The surface to be recognized on this (S)-ureidoglycine aminohydrolase cupin domain-containing protein, from Pseudomonadota, mixes arginines, carboxylates and nonpolar side chains. A binder that covers it must displace water from groups of both charges and repay that cost with contacts of its own. The binder here is an antibody Fv with heavy (HC) and light (LC) chains. All structures and binding changes are computational predictions, not observations.

Target sequence: MTDASVSDISGIVDFAVATPELTHSKPAPDRLLAGTPEQKTRNFFSDSTGQFFAGTWESTPGKWRVRYAESEFCHILRGQVHIEDERGNGRTFQTGDSFVVPAGFIGTWHVKVPTLKLYAIFEAASK

Starting design: VH: QVQLVQSGAEVKKPGASVKVSCKASGYTFELYDMHWVRQAPGQGLEWMGYIDPDLGTAKYNEKFKGKATMTSDTSASTAYMELSSLRSDDTAVYYCARISVMLQSFAYWGQGTTVTVSS VL: DIVMTQSPSTLSASVGDRVTITCKASQSILNKLAWYQQKPGKAPKLLISDATLLLSGVPSRFSGSGSGTEFTLTISSLQPDDFATYFCQQKFSYPWTFGQGTKLEIK

A model of the two together, with the target as the first chain:
Amino acid sequence: MTDASVSDISGIVDFAVATPELTHSKPAPDRLLAGTPEQKTRNFFSDSTGQFFAGTWESTPGKWRVRYAESEFCHILRGQVHIEDERGNGRTFQTGDSFVVPAGFIGTWHVKVPTLKLYAIFEAASK
Amino acid sequence: QVQLVQSGAEVKKPGASVKVSCKASGYTFELYDMHWVRQAPGQGLEWMGYIDPDLGTAKYNEKFKGKATMTSDTSASTAYMELSSLRSDDTAVYYCARISVMLQSFAYWGQGTTVTVSS
Amino acid sequence: DIVMTQSPSTLSASVGDRVTITCKASQSILNKLAWYQQKPGKAPKLLISDATLLLSGVPSRFSGSGSGTEFTLTISSLQPDDFATYFCQQKFSYPWTFGQGTKLEIK
């Protein structure tokens, strides 16, 4: 490794002061199950391999089908989400909760109220 | 490692159809869309659409609706694209490609399938 | 559809030259642009994503810049392996579209 900025304090990304671009999105129409969710992402960090990302995400209420090729750490800063697997078993997570959606998960996200979360995402390289 | 292996070259007459296959290995097939990109001789690249193997549904570039049909067989880890009512201007190399989900960019490509339509 | 226009269409250059290829989008695509290299008879190879992110294994002489509607790919010191066709691609909205390509030839 020859990148001196990675070994330097200036290489640390501080979410409080950085101003990443705001990305708007919504679930694909064929995955949307309820509501009209509108999503905003601020991706603060992407590693040099394109496998590790960290930032903030928010969504208005809605329900949509998800498919995870990546593992995602989530910390709910405010709001409430309900996550179900394909068998209908689920968990509700709310302000202050932390969880990981592991790679391979298929199910639904139901954002009950406007929700803001911190995320860190890892997509494994195929060997 | 991710590998996308496509079926071999095809020579067809106008009006015929052709079905190109793309066999995937090195990852869990249904977790990723499979895209198709065409390149006519001496020309640029055109995105044709994708098949979502989880839902079994396709999204098409409007230009190729009615021409292309994209399907998949998860048990065989294989995506298919059928081109119907072939014309000489369908002569091209057709690629399957898979994205990196986080970057939404084509990190993995098949070797390409040359389809030649001639009378 | 978002039209991606590359310039120049063909570029002749010598080993060691600094070359720049430009890609213009018909509307803002933020940073949602990728660059590919393609050699004859081969599939495209991803070089840069999100306008500036150089993929692992791509030589550091390649760099990308721009946002909004104008983007550039720069090769700081051209090497023999760099003679190829280069495409930009927007990934901001469907249908995803490519530029028409820039063929980089040895002078």

Residues are numbered sequentially along each chain, not by an antibody convention. Each round compares one replacement with the incumbent, the best design so far.

## Round 1: HC Val101

Were the binder to take on tyrosine in place of HC Val101, the predicted result would be a loss of binding. This CDR-H3 valine hydrogen-bonds through its backbone to target Glu123. The variant cannot be placed reliably on the target, so crowding by the larger ring is only a possible explanation. Valine stays.

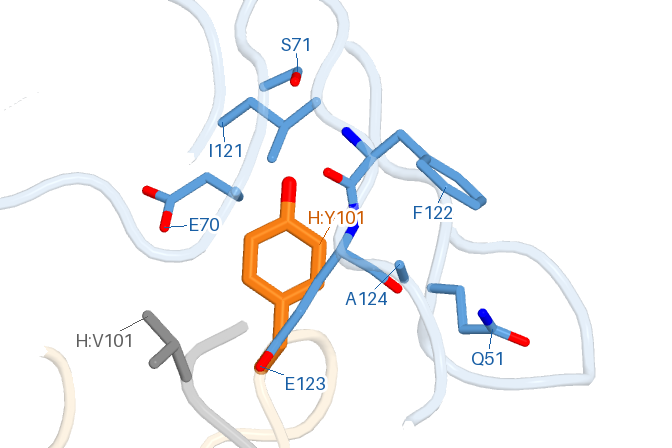
Tyrosine (orange) in place of HC Val101 (gray), overlaid on the earlier pose near target Glu70, Ile121 and Glu123 (blue). These views use one predicted model apiece and draw its polar contacts as dashes; a bond that most other predictions lack is treated as absent in the text.

## Round 2: HC Leu31

Against the target, glutamine in place of HC Leu31 makes for a worse predicted binder. The leucine, in CDR-H1, rests against target Ala69, Gly104 and Ile106, while its backbone hydrogen-bonds to target Arg67. A polar amide probably suits this nonpolar patch less well, although there is no dependable model of the variant complex. Leucine is retained.

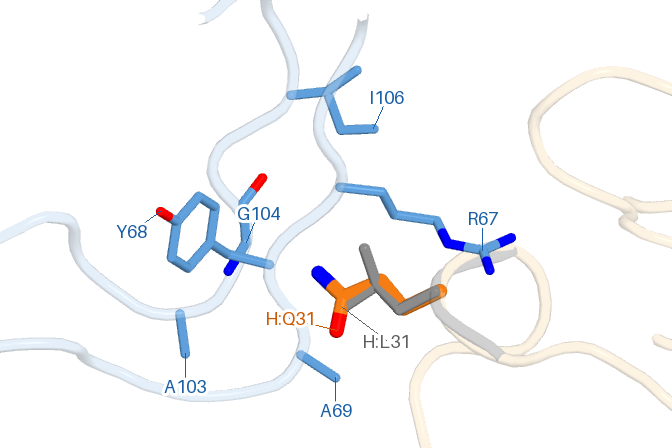
Glutamine in place of HC Leu31, overlaid on the earlier pose near target Arg67, Ala69, Gly104 and Ile106.

## Round 3: HC Leu31 again

Carrying phenylalanine in place of HC Leu31, the binder is expected to attach less firmly. Its position on the target is again uncertain. Since both an amide and an aromatic ring fall short of leucine, the patch around target Ala69 seems to select for shape as well as nonpolar character. The starting design remains the incumbent.

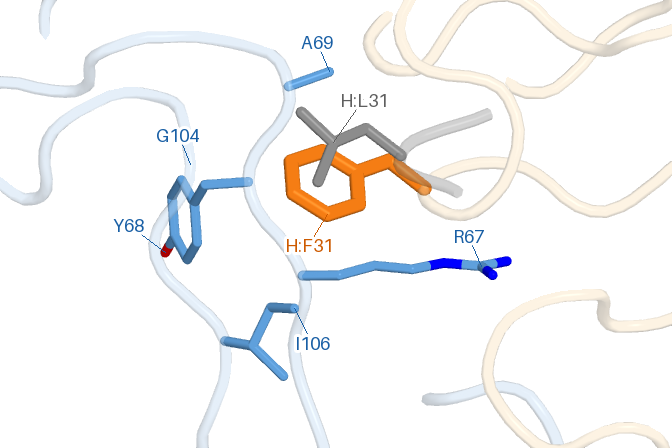
Phenylalanine in place of HC Leu31, with target Ala69, Gly104 and Ile106.

## Round 4: LC Asn31

Set against the incumbent, serine in place of LC Asn31 is computed to bind far better. The CDR-L1 asparagine only grazes target Glu21, whereas serine hydrogen-bonds to it through both backbone and side chain. Neighboring LC Lys32 gains a hydrogen bond to target Thr23, while HC Gln1 loses its backbone bond to target Lys127. The shorter side chain plausibly lets the loop settle within hydrogen-bonding distance of the target. This variant becomes the incumbent.

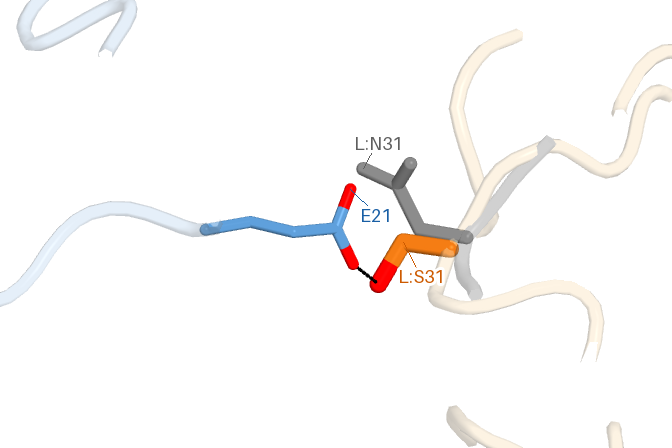
Serine in place of LC Asn31, with target Glu21.

## Round 5: HC Glu30

For isoleucine in place of HC Glu30, the predicted verdict is an improved binder. Either residue at this CDR-H1 position makes a backbone hydrogen bond to target Arg67, but isoleucine also lies against target Ile106. The glutamate forms no salt bridge despite the nearby arginine, so the gain probably comes from trading an unpaired charge for nonpolar contact. Isoleucine is carried forward alongside LC Ser31.

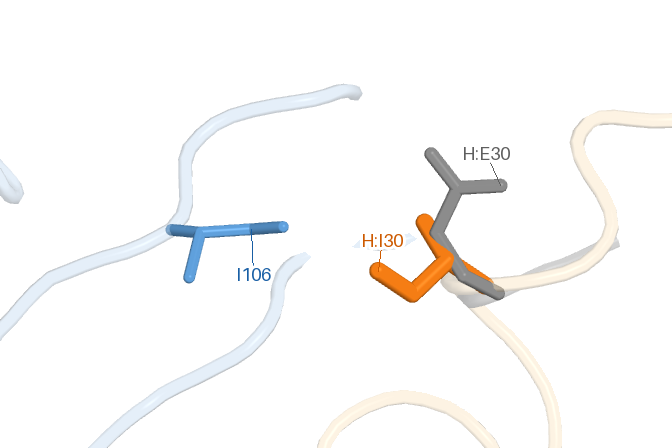
Isoleucine in place of HC Glu30, with target Ile106.

## Round 6: LC Leu53

With arginine in place of LC Leu53, the expected result would be weaker binding. The CDR-L2 leucine touches target Ser48, while arginine meets target Phe53 instead. Meanwhile, LC Lys32 loses both the salt bridge it makes with target Glu21 in the incumbent and its hydrogen bond to target Thr23. The new contact apparently cannot repay those losses, and leucine stays.

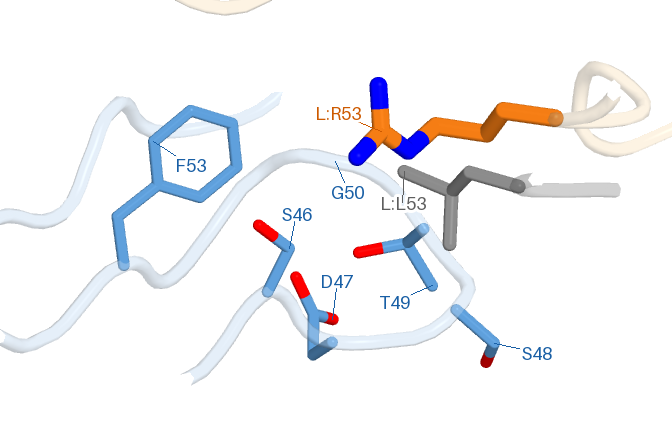
Arginine in place of LC Leu53, with target Ser48 and Phe53.

## Round 7: HC Gly26

Lysine in place of HC Gly26 makes for essentially unchanged predicted binding. Glycine, at the start of CDR-H1, merely brushes target Ser126, and lysine finds no lasting partner. Its charge probably stays in water, where it neither earns nor costs much. The incumbent keeps glycine.

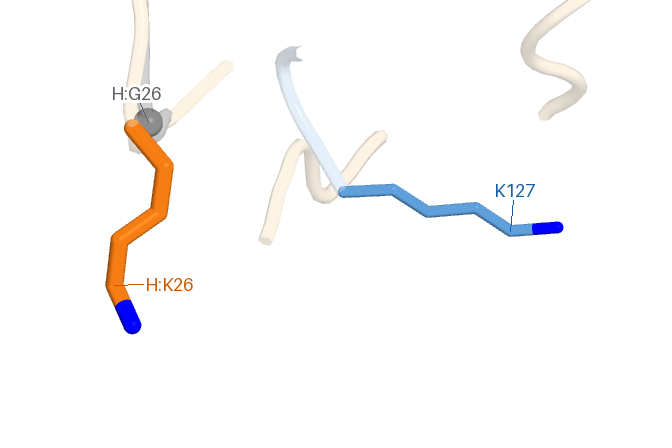
Lysine in place of HC Gly26, with target Lys127.

## Round 8: LC Leu30

Bearing serine in place of LC Leu30, the binder is predicted to hold the target less firmly. Leucine leans on target Glu21, which serine scarcely reaches. LC Ser31 also loses its backbone bond to that glutamate, and LC Lys32 loses its salt bridge to it and its hydrogen bond to target Thr23. The leucine appears to brace CDR-L1 so that its polar neighbors line up, and it is kept.

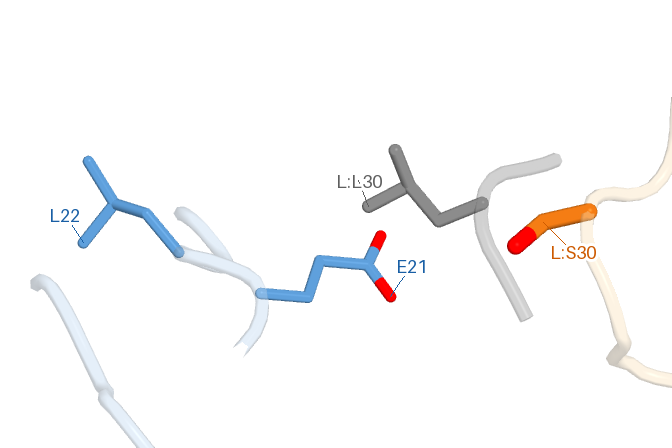
Serine in place of LC Leu30, with target Glu21 and Leu22.

## Round 9: LC Leu30 again

Compared with the incumbent, aspartate in place of LC Leu30 is modelled as binding worse. Aspartate preserves contact with target Glu21 but brings two negative charges together, and the salt bridge from LC Lys32 disappears. Repulsion is a likely contributor. Taken with the serine result, this suggests a need for uncharged bulk, and leucine remains.

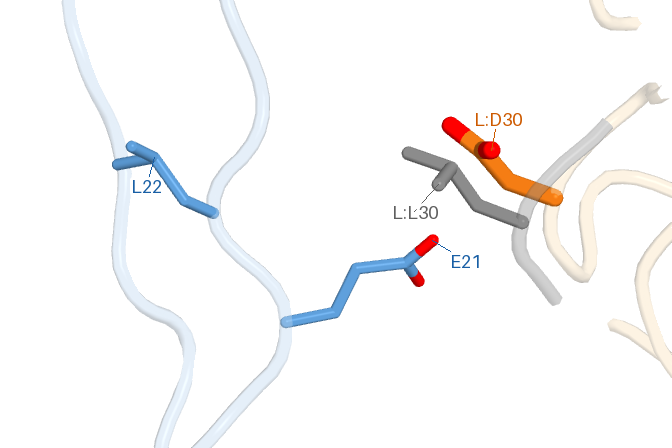
Aspartate in place of LC Leu30, with target Glu21 and Leu22.

## Round 10: HC Tyr32

The computed verdict on lysine in place of HC Tyr32 is a greatly impaired binder. The CDR-H1 tyrosine contacts target Ala69 and hydrogen-bonds to target Glu123. Lysine keeps only the former contact and, despite its charge, forms no salt bridge with the glutamate.

Hydrogen bonds from the HC Leu31 backbone to target Arg67 and from HC Ser100 to target Glu123 also vanish. New packing by HC Val101, HC Met102 and LC Leu53, against target Glu70, Tyr119 and Ser46 respectively, evidently does not compensate. Tyrosine stays.

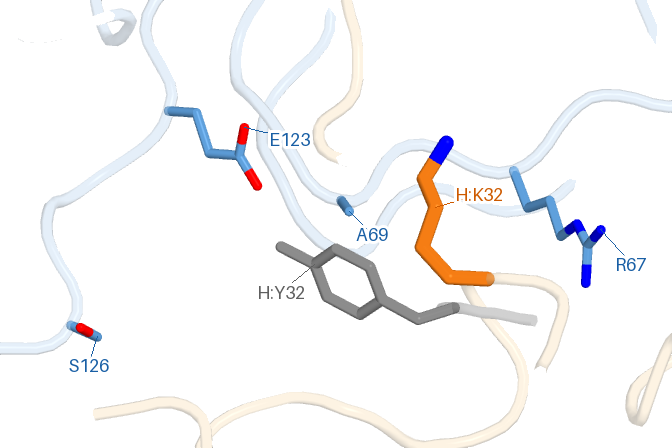
Lysine in place of HC Tyr32, with target Arg67, Ala69 and Glu123.

## Round 11: HC Tyr32 again

Were methionine to stand in place of HC Tyr32, the predicted loss of binding would be large. Contact with target Ala69 again survives without the hydrogen bond to target Glu123. Elsewhere, HC Leu55 gains contact with target Arg65, and LC Lys32 loses its salt bridge to target Glu21. Two flexible side chains, one charged and one nonpolar, thus fare alike. The inference is that tyrosine's rigid ring and hydroxyl matter, although these replacements do not separate the two. The incumbent stands.

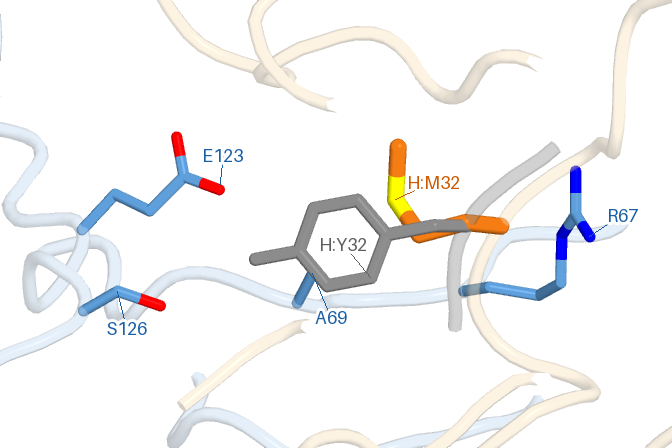
Methionine in place of HC Tyr32, with target Ala69 and Glu123.

## Round 12: HC Leu55

Serine in place of HC Leu55 makes for a far worse predicted binder. This CDR-H2 leucine covers Asp30 and Arg31 in a target helix, whereas serine only skims target Asp30 and Arg65. HC Thr57 also exchanges its hydrogen bond to target Asp30 for simple contact. Charged residues offer carbon surface too, and leucine may both use that surface and shelter nearby polar bonds from water. It is retained.

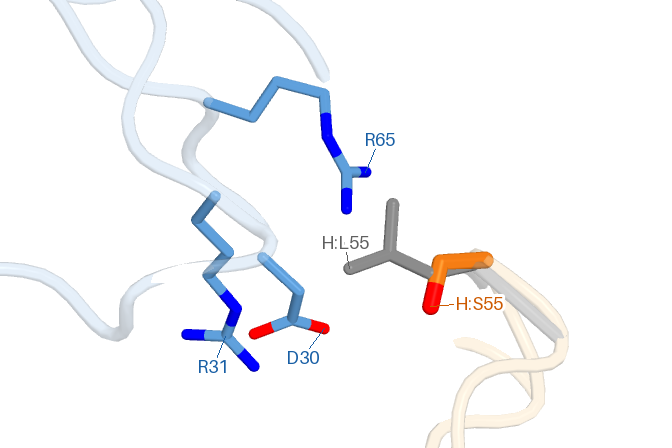
Serine in place of HC Leu55, with target Asp30, Arg31 and Arg65.

## Round 13: HC Ser100

Carrying isoleucine in place of HC Ser100, the binder is expected to attach far more firmly. This CDR-H3 position gives up a hydrogen bond to target Glu123 and fits against target Gly50. HC Val101 and HC Met102 gain packing against target Glu70 and Tyr119, respectively. HC Gly26 forms a backbone-to-backbone hydrogen bond with target Lys127, and HC Asp52 no longer lies close to the like charge of target Asp30.

Target Glu123 has other partners, so the serine's bond may be cheap to surrender for a better overall fit. The variant becomes the incumbent.

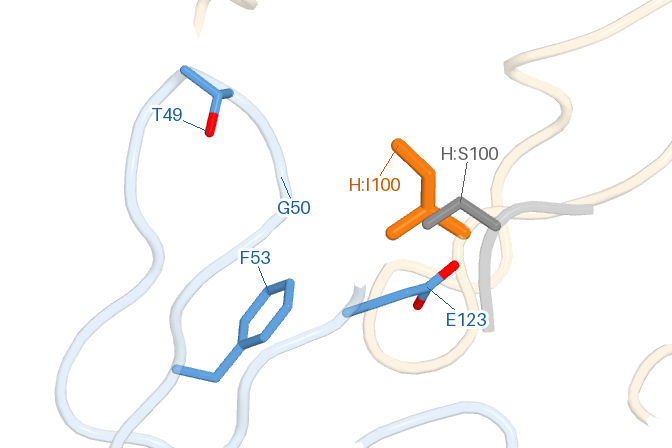
Isoleucine in place of HC Ser100, with target Gly50, Phe53 and Glu123.

## Round 14: HC Asp33

Beside the incumbent, glutamate in place of HC Asp33 is computed to bind about equally well. The CDR-H1 aspartate forms a salt bridge with target Arg67, which glutamate hardly contacts. HC Ile30 loses its backbone bond to the same arginine, while HC Leu31 gains packing against it. These contacts do not readily explain an even outcome. Aspartate stays.

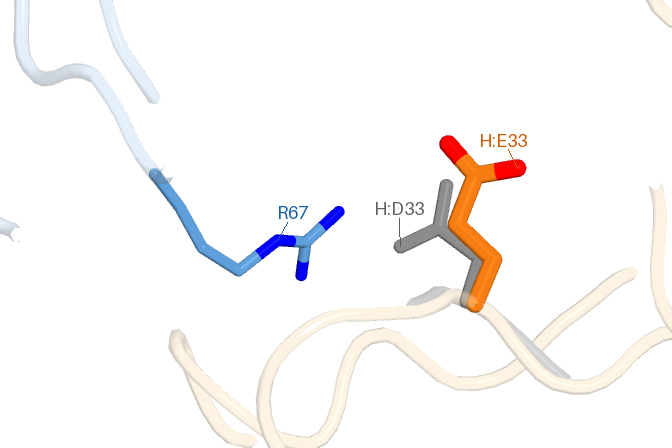
Glutamate in place of HC Asp33, with target Arg67.

## The resulting interface

The best design overall carries serine in place of LC Asn31 and isoleucine in place of both HC Glu30 and HC Ser100. It is predicted to bind far better than the start, and its interface is modelled with confidence.

Final design: VH: QVQLVQSGAEVKKPGASVKVSCKASGYTFILYDMHWVRQAPGQGLEWMGYIDPDLGTAKYNEKFKGKATMTSDTSASTAYMELSSLRSDDTAVYYCARIIVMLQSFAYWGQGTTVTVSS VL: DIVMTQSPSTLSASVGDRVTITCKASQSILSKLAWYQQKPGKAPKLLISDATLLLSGVPSRFSGSGSGTEFTLTISSLQPDDFATYFCQQKFSYPWTFGQGTKLEIK

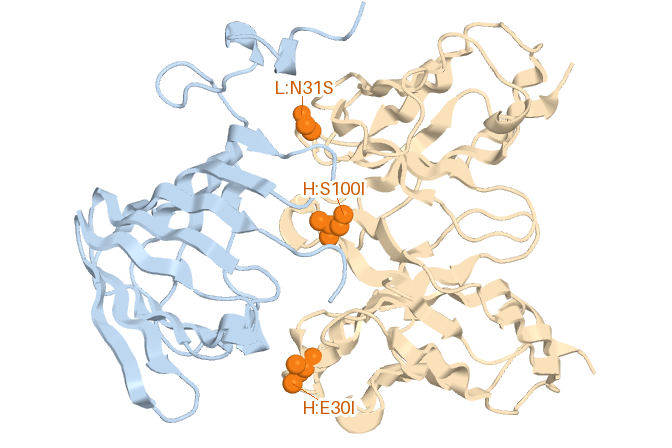
The whole final complex, with the target pale blue, the binder pale orange and side chains that differ from the start as orange spheres.

The predictions favor a binder that pairs the target's charges and surrounds those pairs with fitted nonpolar groups. HC Asp33, Asp52 and Asp54 face the basic cluster of target Arg31, Arg65 and Arg67, although HC position 33 tolerates glutamate without a salt bridge. Around them, the preferred residues are isoleucine at HC 30 and leucine at HC 31 and HC 55. The contact between HC Ile30 and target Ile106 is absent from the final model, so its role remains tentative.

Target Glu123 is met by HC Tyr32, HC Arg98 and the backbone of HC Val101. Nearby, nonpolar HC Ile100, Met102 and Leu103 cover target Gly50, Phe53, Tyr119 and Ile121. At target Glu21, the favored arrangement combines the bulk of LC Leu30, the small hydroxyl side chain of LC Ser31 and the positive charge of LC Lys32.

The predictions disfavor flexible substitutes for HC Tyr32, serine at HC 55, serine or aspartate at LC 30, and arginine at LC 53. They also disfavor glutamine or phenylalanine at HC 31 and tyrosine at HC 101, where branched aliphatic side chains do better.